# Minibinder mutations against a Bacteroidota/Chlorobiota RNA-binding protein

The target is an RNA-binding protein from the Bacteroidota/Chlorobiota group, or possibly one domain of it.

Target sequence: MSASHKPQPIGNVLGALFQDRGYRQKIDESRAVDAWPRVAVAGAVRATESAWMREGVLTVKLRSSAWRHTLHLQREQWRQKINEHLGREVVREIVFR

Starting minibinder sequence: SKKELRRIKKELAKAFKKGDKKKVIKVLKDAAKKGKEMLFRALSKAYEFVLKNADAPDGPRDVKLAIEVFKYIIENVLKQ

Co-folded model of the target and the binder:
């Protein structure tokens, strides 16, 4: 009986595929936009009108000026939470509008 | 929409679990009919499924299937 231990660095393989074809950024941006409602508190999610990524900047548009102000005060913490959720540094900056 | 993306995620999970390459391609092509943004969201869900399950018994098969499908979508759907 033999044991085989072969790690599978799937992120490297799939990432390389998209990188070689110029699509890695689009995949990462899609993941970042989808991560916002997963890491944000319920009230902030309900206040979110839309979110999008452009050139490393995640913009989150809010219906509420109170939520914009509250989230802005903690924007670096939110950026870190999103990137931690993604497992890599995708969001360079987060803007609450 | 949120409902559509959840439906796509479930369909992708089922197709990967069965090793059904044609079904994975169909789900992604159907997403592309709704626009390029929806296609990239669907690709992201397939990507995340494979990453999450890479250490499961079917991980190596899922990786191979994903590579084949993603190459197909890039060449035949994204590049027109």
């Amino acid at each position: 009986m033999s044991a085989s231990h072969k790690p599978q660095p799937i992120g490297n393989v799939l990432g390389a595929l998209f990188q070689d074809r110029g699509y890695r950024q689009k995949i990462d941006e899609s993941r970042a936009v989808d991560a916002w409602p997963r890491v944000a508190v319920a009230g902030a999610v309900r206040a979110t009108e839309s979110a999008w990524m452009r050139e490393g900047v995640l913009t989150v548009k809010l219906r509420s000026s109170a939520w914009r102000h509250t989230l802005h005060l903690q924007r670096e913490q939110w950026r870190q939470k999103i990137n931690e959720h993604l497992g890599r540094e995708v969001v360079r900056e987060i803007v609450f509008r | 929409s949120k409902k559509e993306l959840r439906r796509i995620k479930k369909e992708l999970a089922k197709a990967f679990k069965k090793g059904d390459k044609k079904k994975v391609i169909k789900v992604l092509k159907d997403a592309a009919k709704k626009g390029k943004e929806m296609l990239f969201r669907a690709l992201s869900k397939a990507y995340e499924f494979v990453l999450k399950n890479a250490d499961a018994p079917d991980g190596p098969r899922d990786v191979k299937l994903a590579i084949e499908v993603f190459k197909y979508i890039i060449e035949n759907v994204l590049k027109q």

All structures and binding outcomes described here come from computation, and none has been measured.

## Along the target's helical face

Binder L51, in helix 3, rests against target I10. How does L51F compare with the starting design?

Result: It scores below the start, which remains the incumbent, meaning the best design so far and the basis for the next mutation. No reliable bound arrangement emerges, but the ring may be too bulky here.

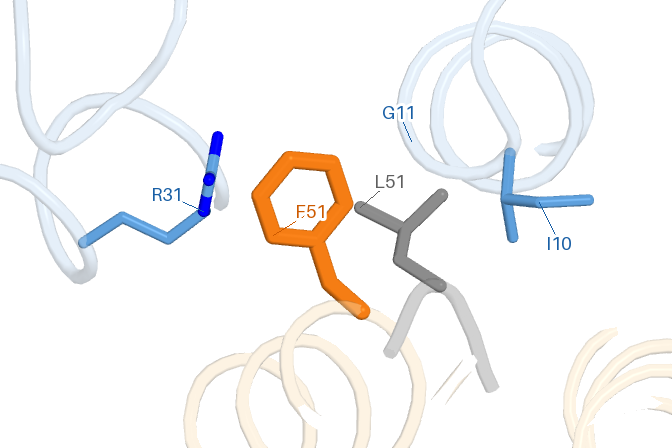
Binder mutation L51F, with the old side chain in gray, the new one in orange, and target I10, G11 and R31 in blue. Here and below, any dashes link polar atoms that lie close in one sampled model; the text goes by what most predictions agree on, which may be fewer bonds.

Binder K79, in the tail after helix 4, only brushes target R21 and Y23. What does K79W do?

Result: This design is a poorer predicted binder and is set aside. Its placement on the target is uncertain, so contacts cannot explain the outcome.

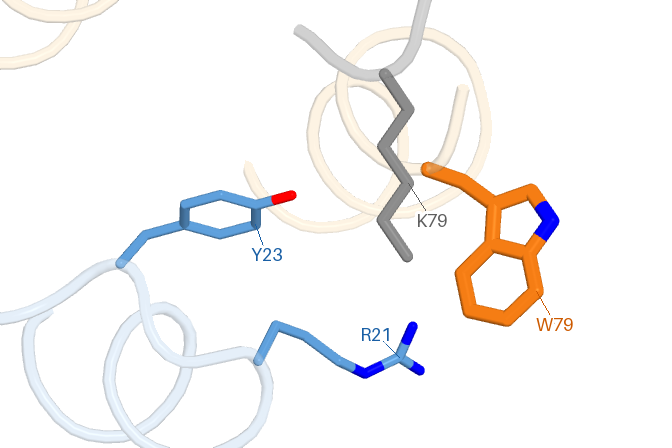
Binder mutation K79W beside target R21 and Y23.

Binder I67, in helix 4, just reaches target V13, L14 and L17. How does I67F fare?

Result: It scores above the incumbent, and F67 is carried forward. The ring lies against target L14 and L17, probably filling hydrophobic space that isoleucine leaves open. Binder P60 gains contact with target I10, and binder A66 with target L14. Meanwhile binder L51 loses target I10, binder F70 and K71 lose target L17, and that lysine now sits near the target's similarly charged R21.

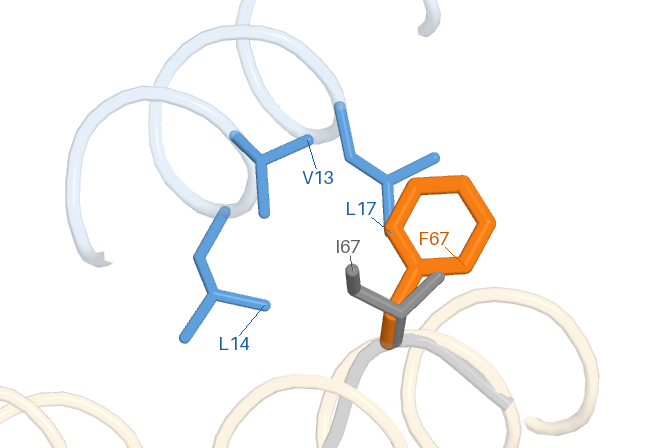
Binder mutation I67F with target V13, L14 and L17.

## The central patch and a connecting loop

Binder Y47, in helix 3, nestles among target L14, G15, F18, I27 and R31 and hydrogen-bonds to target R24. What follows when Y47F removes its hydroxyl?

Result: The design scores far below the incumbent, with no dependable model of the complex. Loss of the bond to target R24 is a plausible cause.

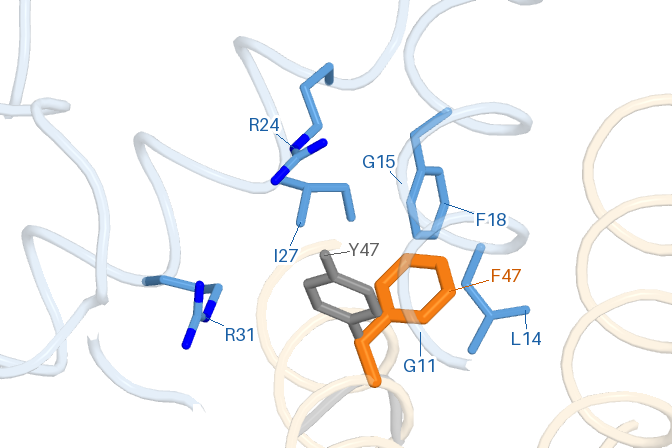
The Y47F variant laid onto the incumbent's pose, with target residues including L14, F18 and R24.

Binder I74, in helix 4, presses against target L17, F18, R21 and Y23. What is the effect of I74E?

Result: The mutation is computed to be strongly unfavorable, and the binder's position is unresolved. Glutamate could in principle pair with target R21, but burying a charge among nonpolar groups probably costs more than that would repay.

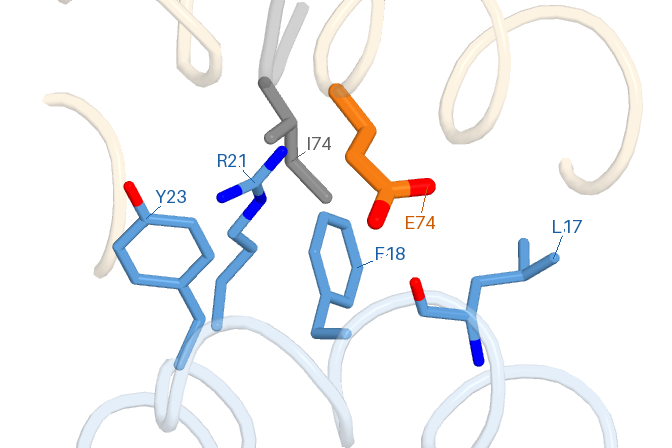
Binder mutation I74E among target L17, F18, R21 and Y23.

Binder Y47 offers a ring to the surface around target L14 and F18, and a polar tip to target R24. How does Y47Q compare?

Result: It is a much poorer predicted binder, without a trustworthy pose. Glutamine can form hydrogen bonds but presumably lacks the reach and broad face of tyrosine.

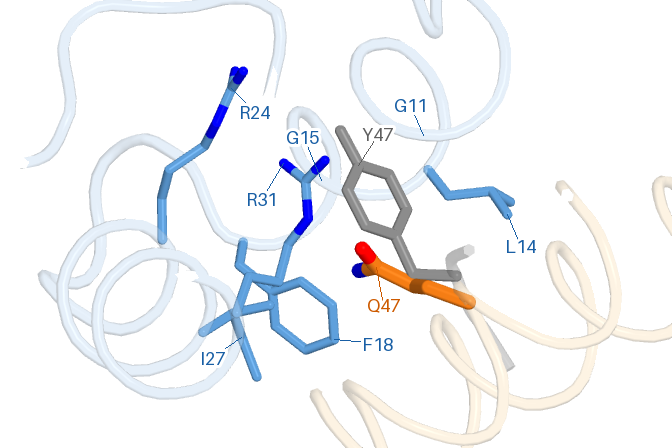
Binder mutation Y47Q near target L14, F18, R24 and R31.

Binder D55, in the loop between helices 3 and 4, makes no consistent contact with the target. What happens with D55P?

Result: The design scores far below the incumbent. Proline makes no lasting contact either. Binder V50 and L51 gain target I10, while binder L51 loses target G11 and binder P60 loses target I10. These shifts do not readily explain so large a drop, though proline's restricted backbone may distort the loop.

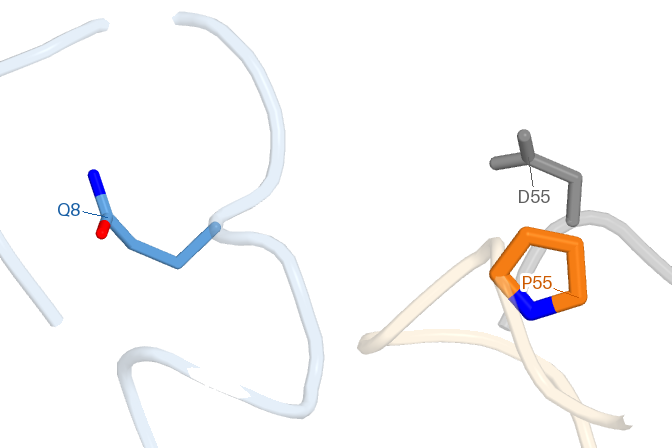
Binder mutation D55P with target Q8.

Y47H puts a smaller, polar ring in place of the binder tyrosine that spans target L14, F18, R24 and R31. Where does this design rank?

Result: It scores far below the incumbent, and no clear binding mode is predicted. Histidine may be too short and too polar to reproduce tyrosine's contacts.

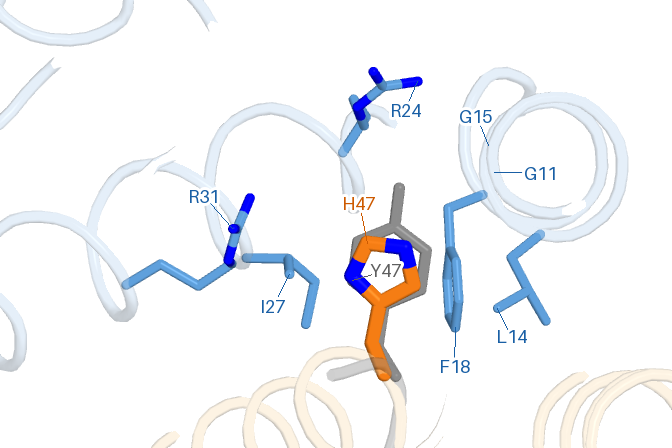
Binder mutation Y47H amid target L14, F18, R24 and R31.

## Around target Y23 and I27

Binder S44, in helix 3, hydrogen-bonds to the backbone of target I27. What does the longer, nonpolar side chain of S44M do?

Result: The mutation is computed to be highly unfavorable. The complex is too uncertain to yield contacts, but methionine may crowd the facing helix.

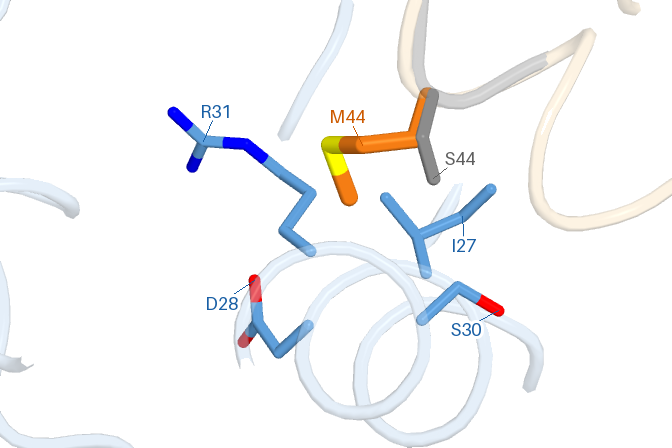
The S44M variant superimposed on the incumbent's pose, with target I27, D28, S30 and R31.

S44Q replaces the same binder serine, bonded to the target's I27 backbone, with a longer polar residue. How does it fare?

Result: This is also a far poorer predicted binder with no settled pose. Since polar and nonpolar replacements both fall short, size is the likelier problem.

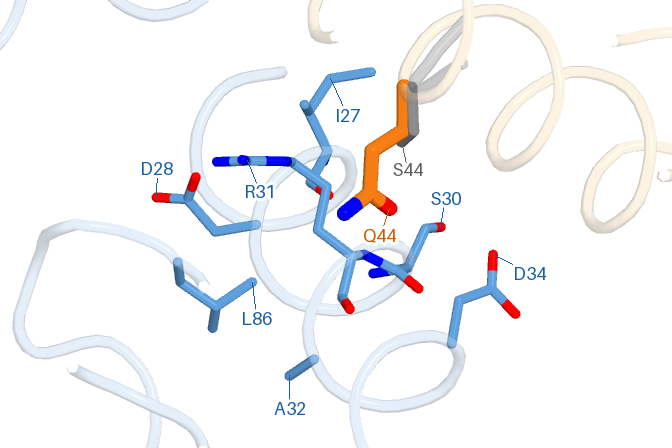
The S44Q variant laid onto the incumbent's pose, with target residues including I27, S30, R31 and D34.

In the incumbent, binder K79 only grazes target Y23. What comes of reversing its charge with K79D?

Result: The design is a better predicted binder, so D79 joins F67 in the incumbent. Aspartate hydrogen-bonds to target Y23, which may anchor the binder's tail. A negative charge probably also suits nearby target R21, an attraction that neither lysine nor tryptophan offers.

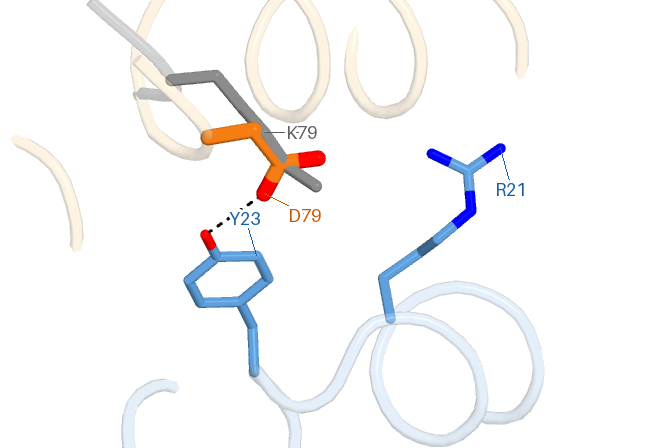
Binder mutation K79D next to target R21 and Y23.

## The facing surfaces of binder helices 3 and 4

With D79 present, binder Y47 contacts target L14, F18, I27 and R31 but shows no hydrogen bond to target R24. How does Y47F do in this setting?

Result: It scores far below the incumbent and cannot be placed reliably. The incumbent's contacts do not explain this, so the hydroxyl may matter in ways that one modelled structure misses.

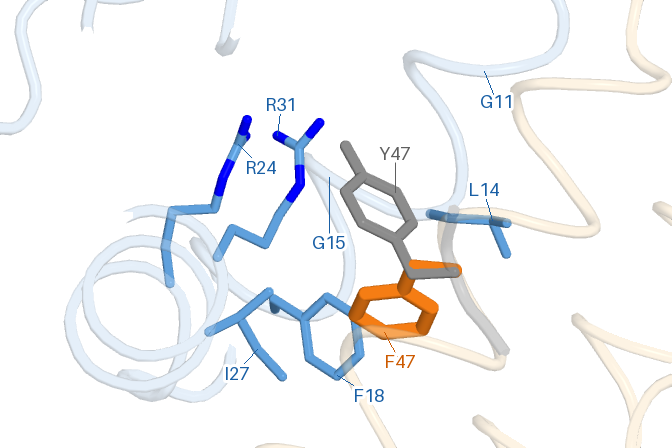
The Y47F variant overlaid on the incumbent's pose, with target residues including L14, F18, I27 and R31.

Binder F40, in helix 3, leans on target Y23 and K26. What is the outcome of F40E?

Result: The design is a much poorer predicted binder whose docking is uncertain. Any attraction to target K26 apparently cannot replace the ring's nonpolar contact.

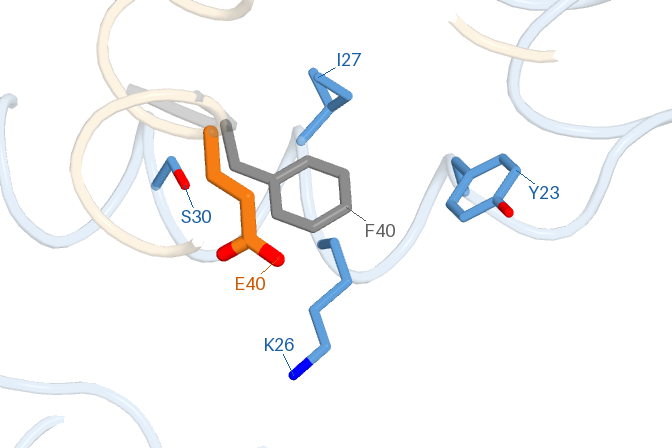
The F40E variant laid onto the incumbent's pose, with target Y23, K26, I27 and S30.

Binder L78, at the end of helix 4, meets target Y23 through packing and a backbone hydrogen bond. How does L78R compare?

Result: It is computed to be strongly unfavorable, leaving no well-defined complex. Arginine probably gives up a snug hydrophobic fit and may repel target R21.

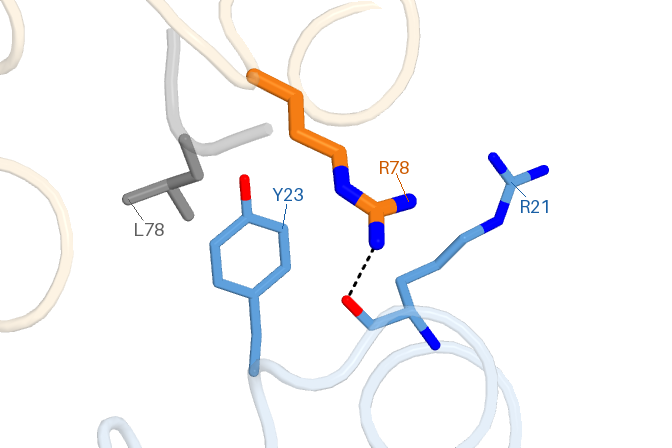
Binder mutation L78R alongside target R21 and Y23.

Binder A66, in helix 4, sits against target L14. What does enlarging it through A66L do?

Result: The design scores far below the incumbent, with no convincing bound structure. Alanine may already fill the available room, so that leucine would clash.

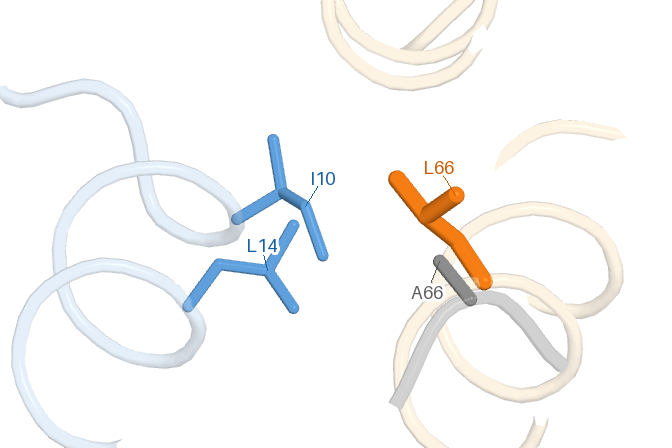
Binder mutation A66L with target I10 and L14.

Binder S44 still hydrogen-bonds to the backbone of target I27. What happens when S44G removes its side chain?

Result: The mutation is computed to be favorable, and G44 enters the incumbent. Glycine makes only glancing contact with target I27 and R31. Binder K45 loses a salt bridge to target D34, and binder Y47 loses contact with target I27, so contacts alone do not explain the gain. A tight gap between the helices would fit all the replacements tried here, with glycine easing the approach and methionine and glutamine obstructing it.

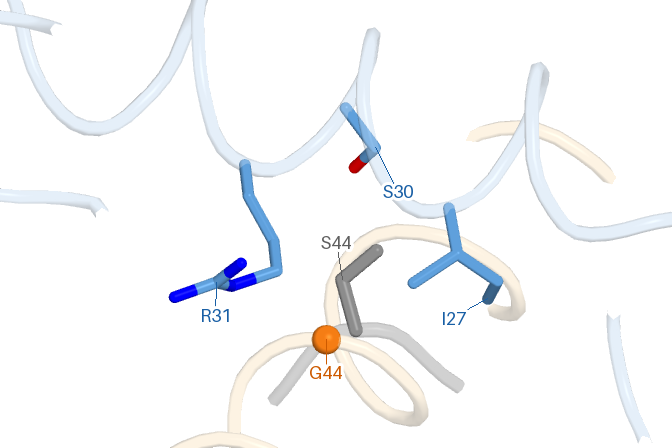
Binder mutation S44G opposite target I27, S30 and R31.

With G44 in place, binder Y47 touches target L14, G15, F18 and R31 and hydrogen-bonds to target R24. How does Y47F fare here?

Result: It is a far poorer predicted binder, and tyrosine stays. Phenylalanine keeps those packing partners and adds target G11, but lacks the hydrogen bond. Binder L43 gains target F18, binder L51 moves from target G11 to I10, and binder E75 loses its salt bridge to target R21. Because the ring's packing survives, the missing hydroxyl is the likely cause.

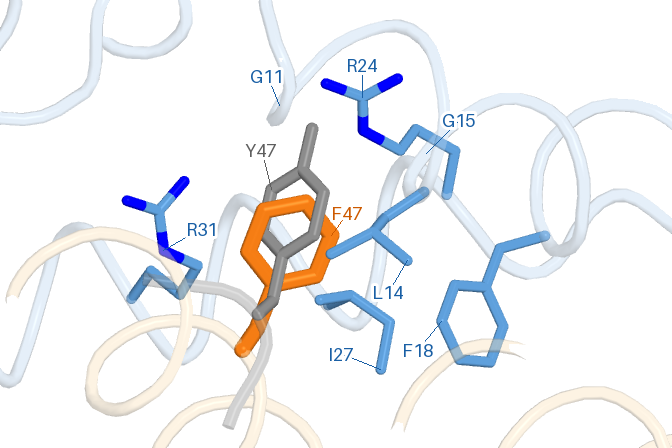
Binder mutation Y47F with target residues including G11, L14, F18 and R24.

## The whole interface

The best design carries S44G, I67F and K79D and scores far above the start, with a confidently predicted interface.

Its sequence: SKKELRRIKKELAKAFKKGDKKKVIKVLKDAAKKGKEMLFRALGKAYEFVLKNADAPDGPRDVKLAFEVFKYIIENVLDQ

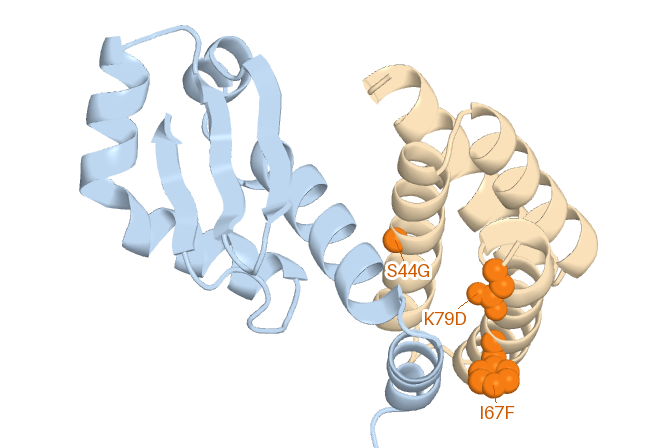
The whole final complex, with the target in pale blue, the binder in pale orange, and side chains that differ from the start as orange spheres.

The predictions favor a binder that covers the target's hydrophobic helical face with well-fitted nonpolar side chains. Binder F67 lies over target V13, L14 and L17, binder I74 over target L17, F18, R21 and Y23, and binder F40 and L78 against target Y23. At binder position 47 they favor tyrosine over every alternative tried, probably because it combines a broad ring with a hydroxyl that can reach target R24.

At the rim, they favor aspartate at binder position 79, which in the best design hydrogen-bonds to target Y23 and forms a salt bridge with target R21. Binder R41, E48 and E75 pair with target D34, R31 and R21 respectively, although no mutation tests those pairs.

Where space seems tight, the predictions favor small residues, namely binder G44 and A66. They argue against long side chains at those positions, charged replacements for binder F40, I74 or L78, phenylalanine at binder position 51, tryptophan at 79, and proline in the loop at 55.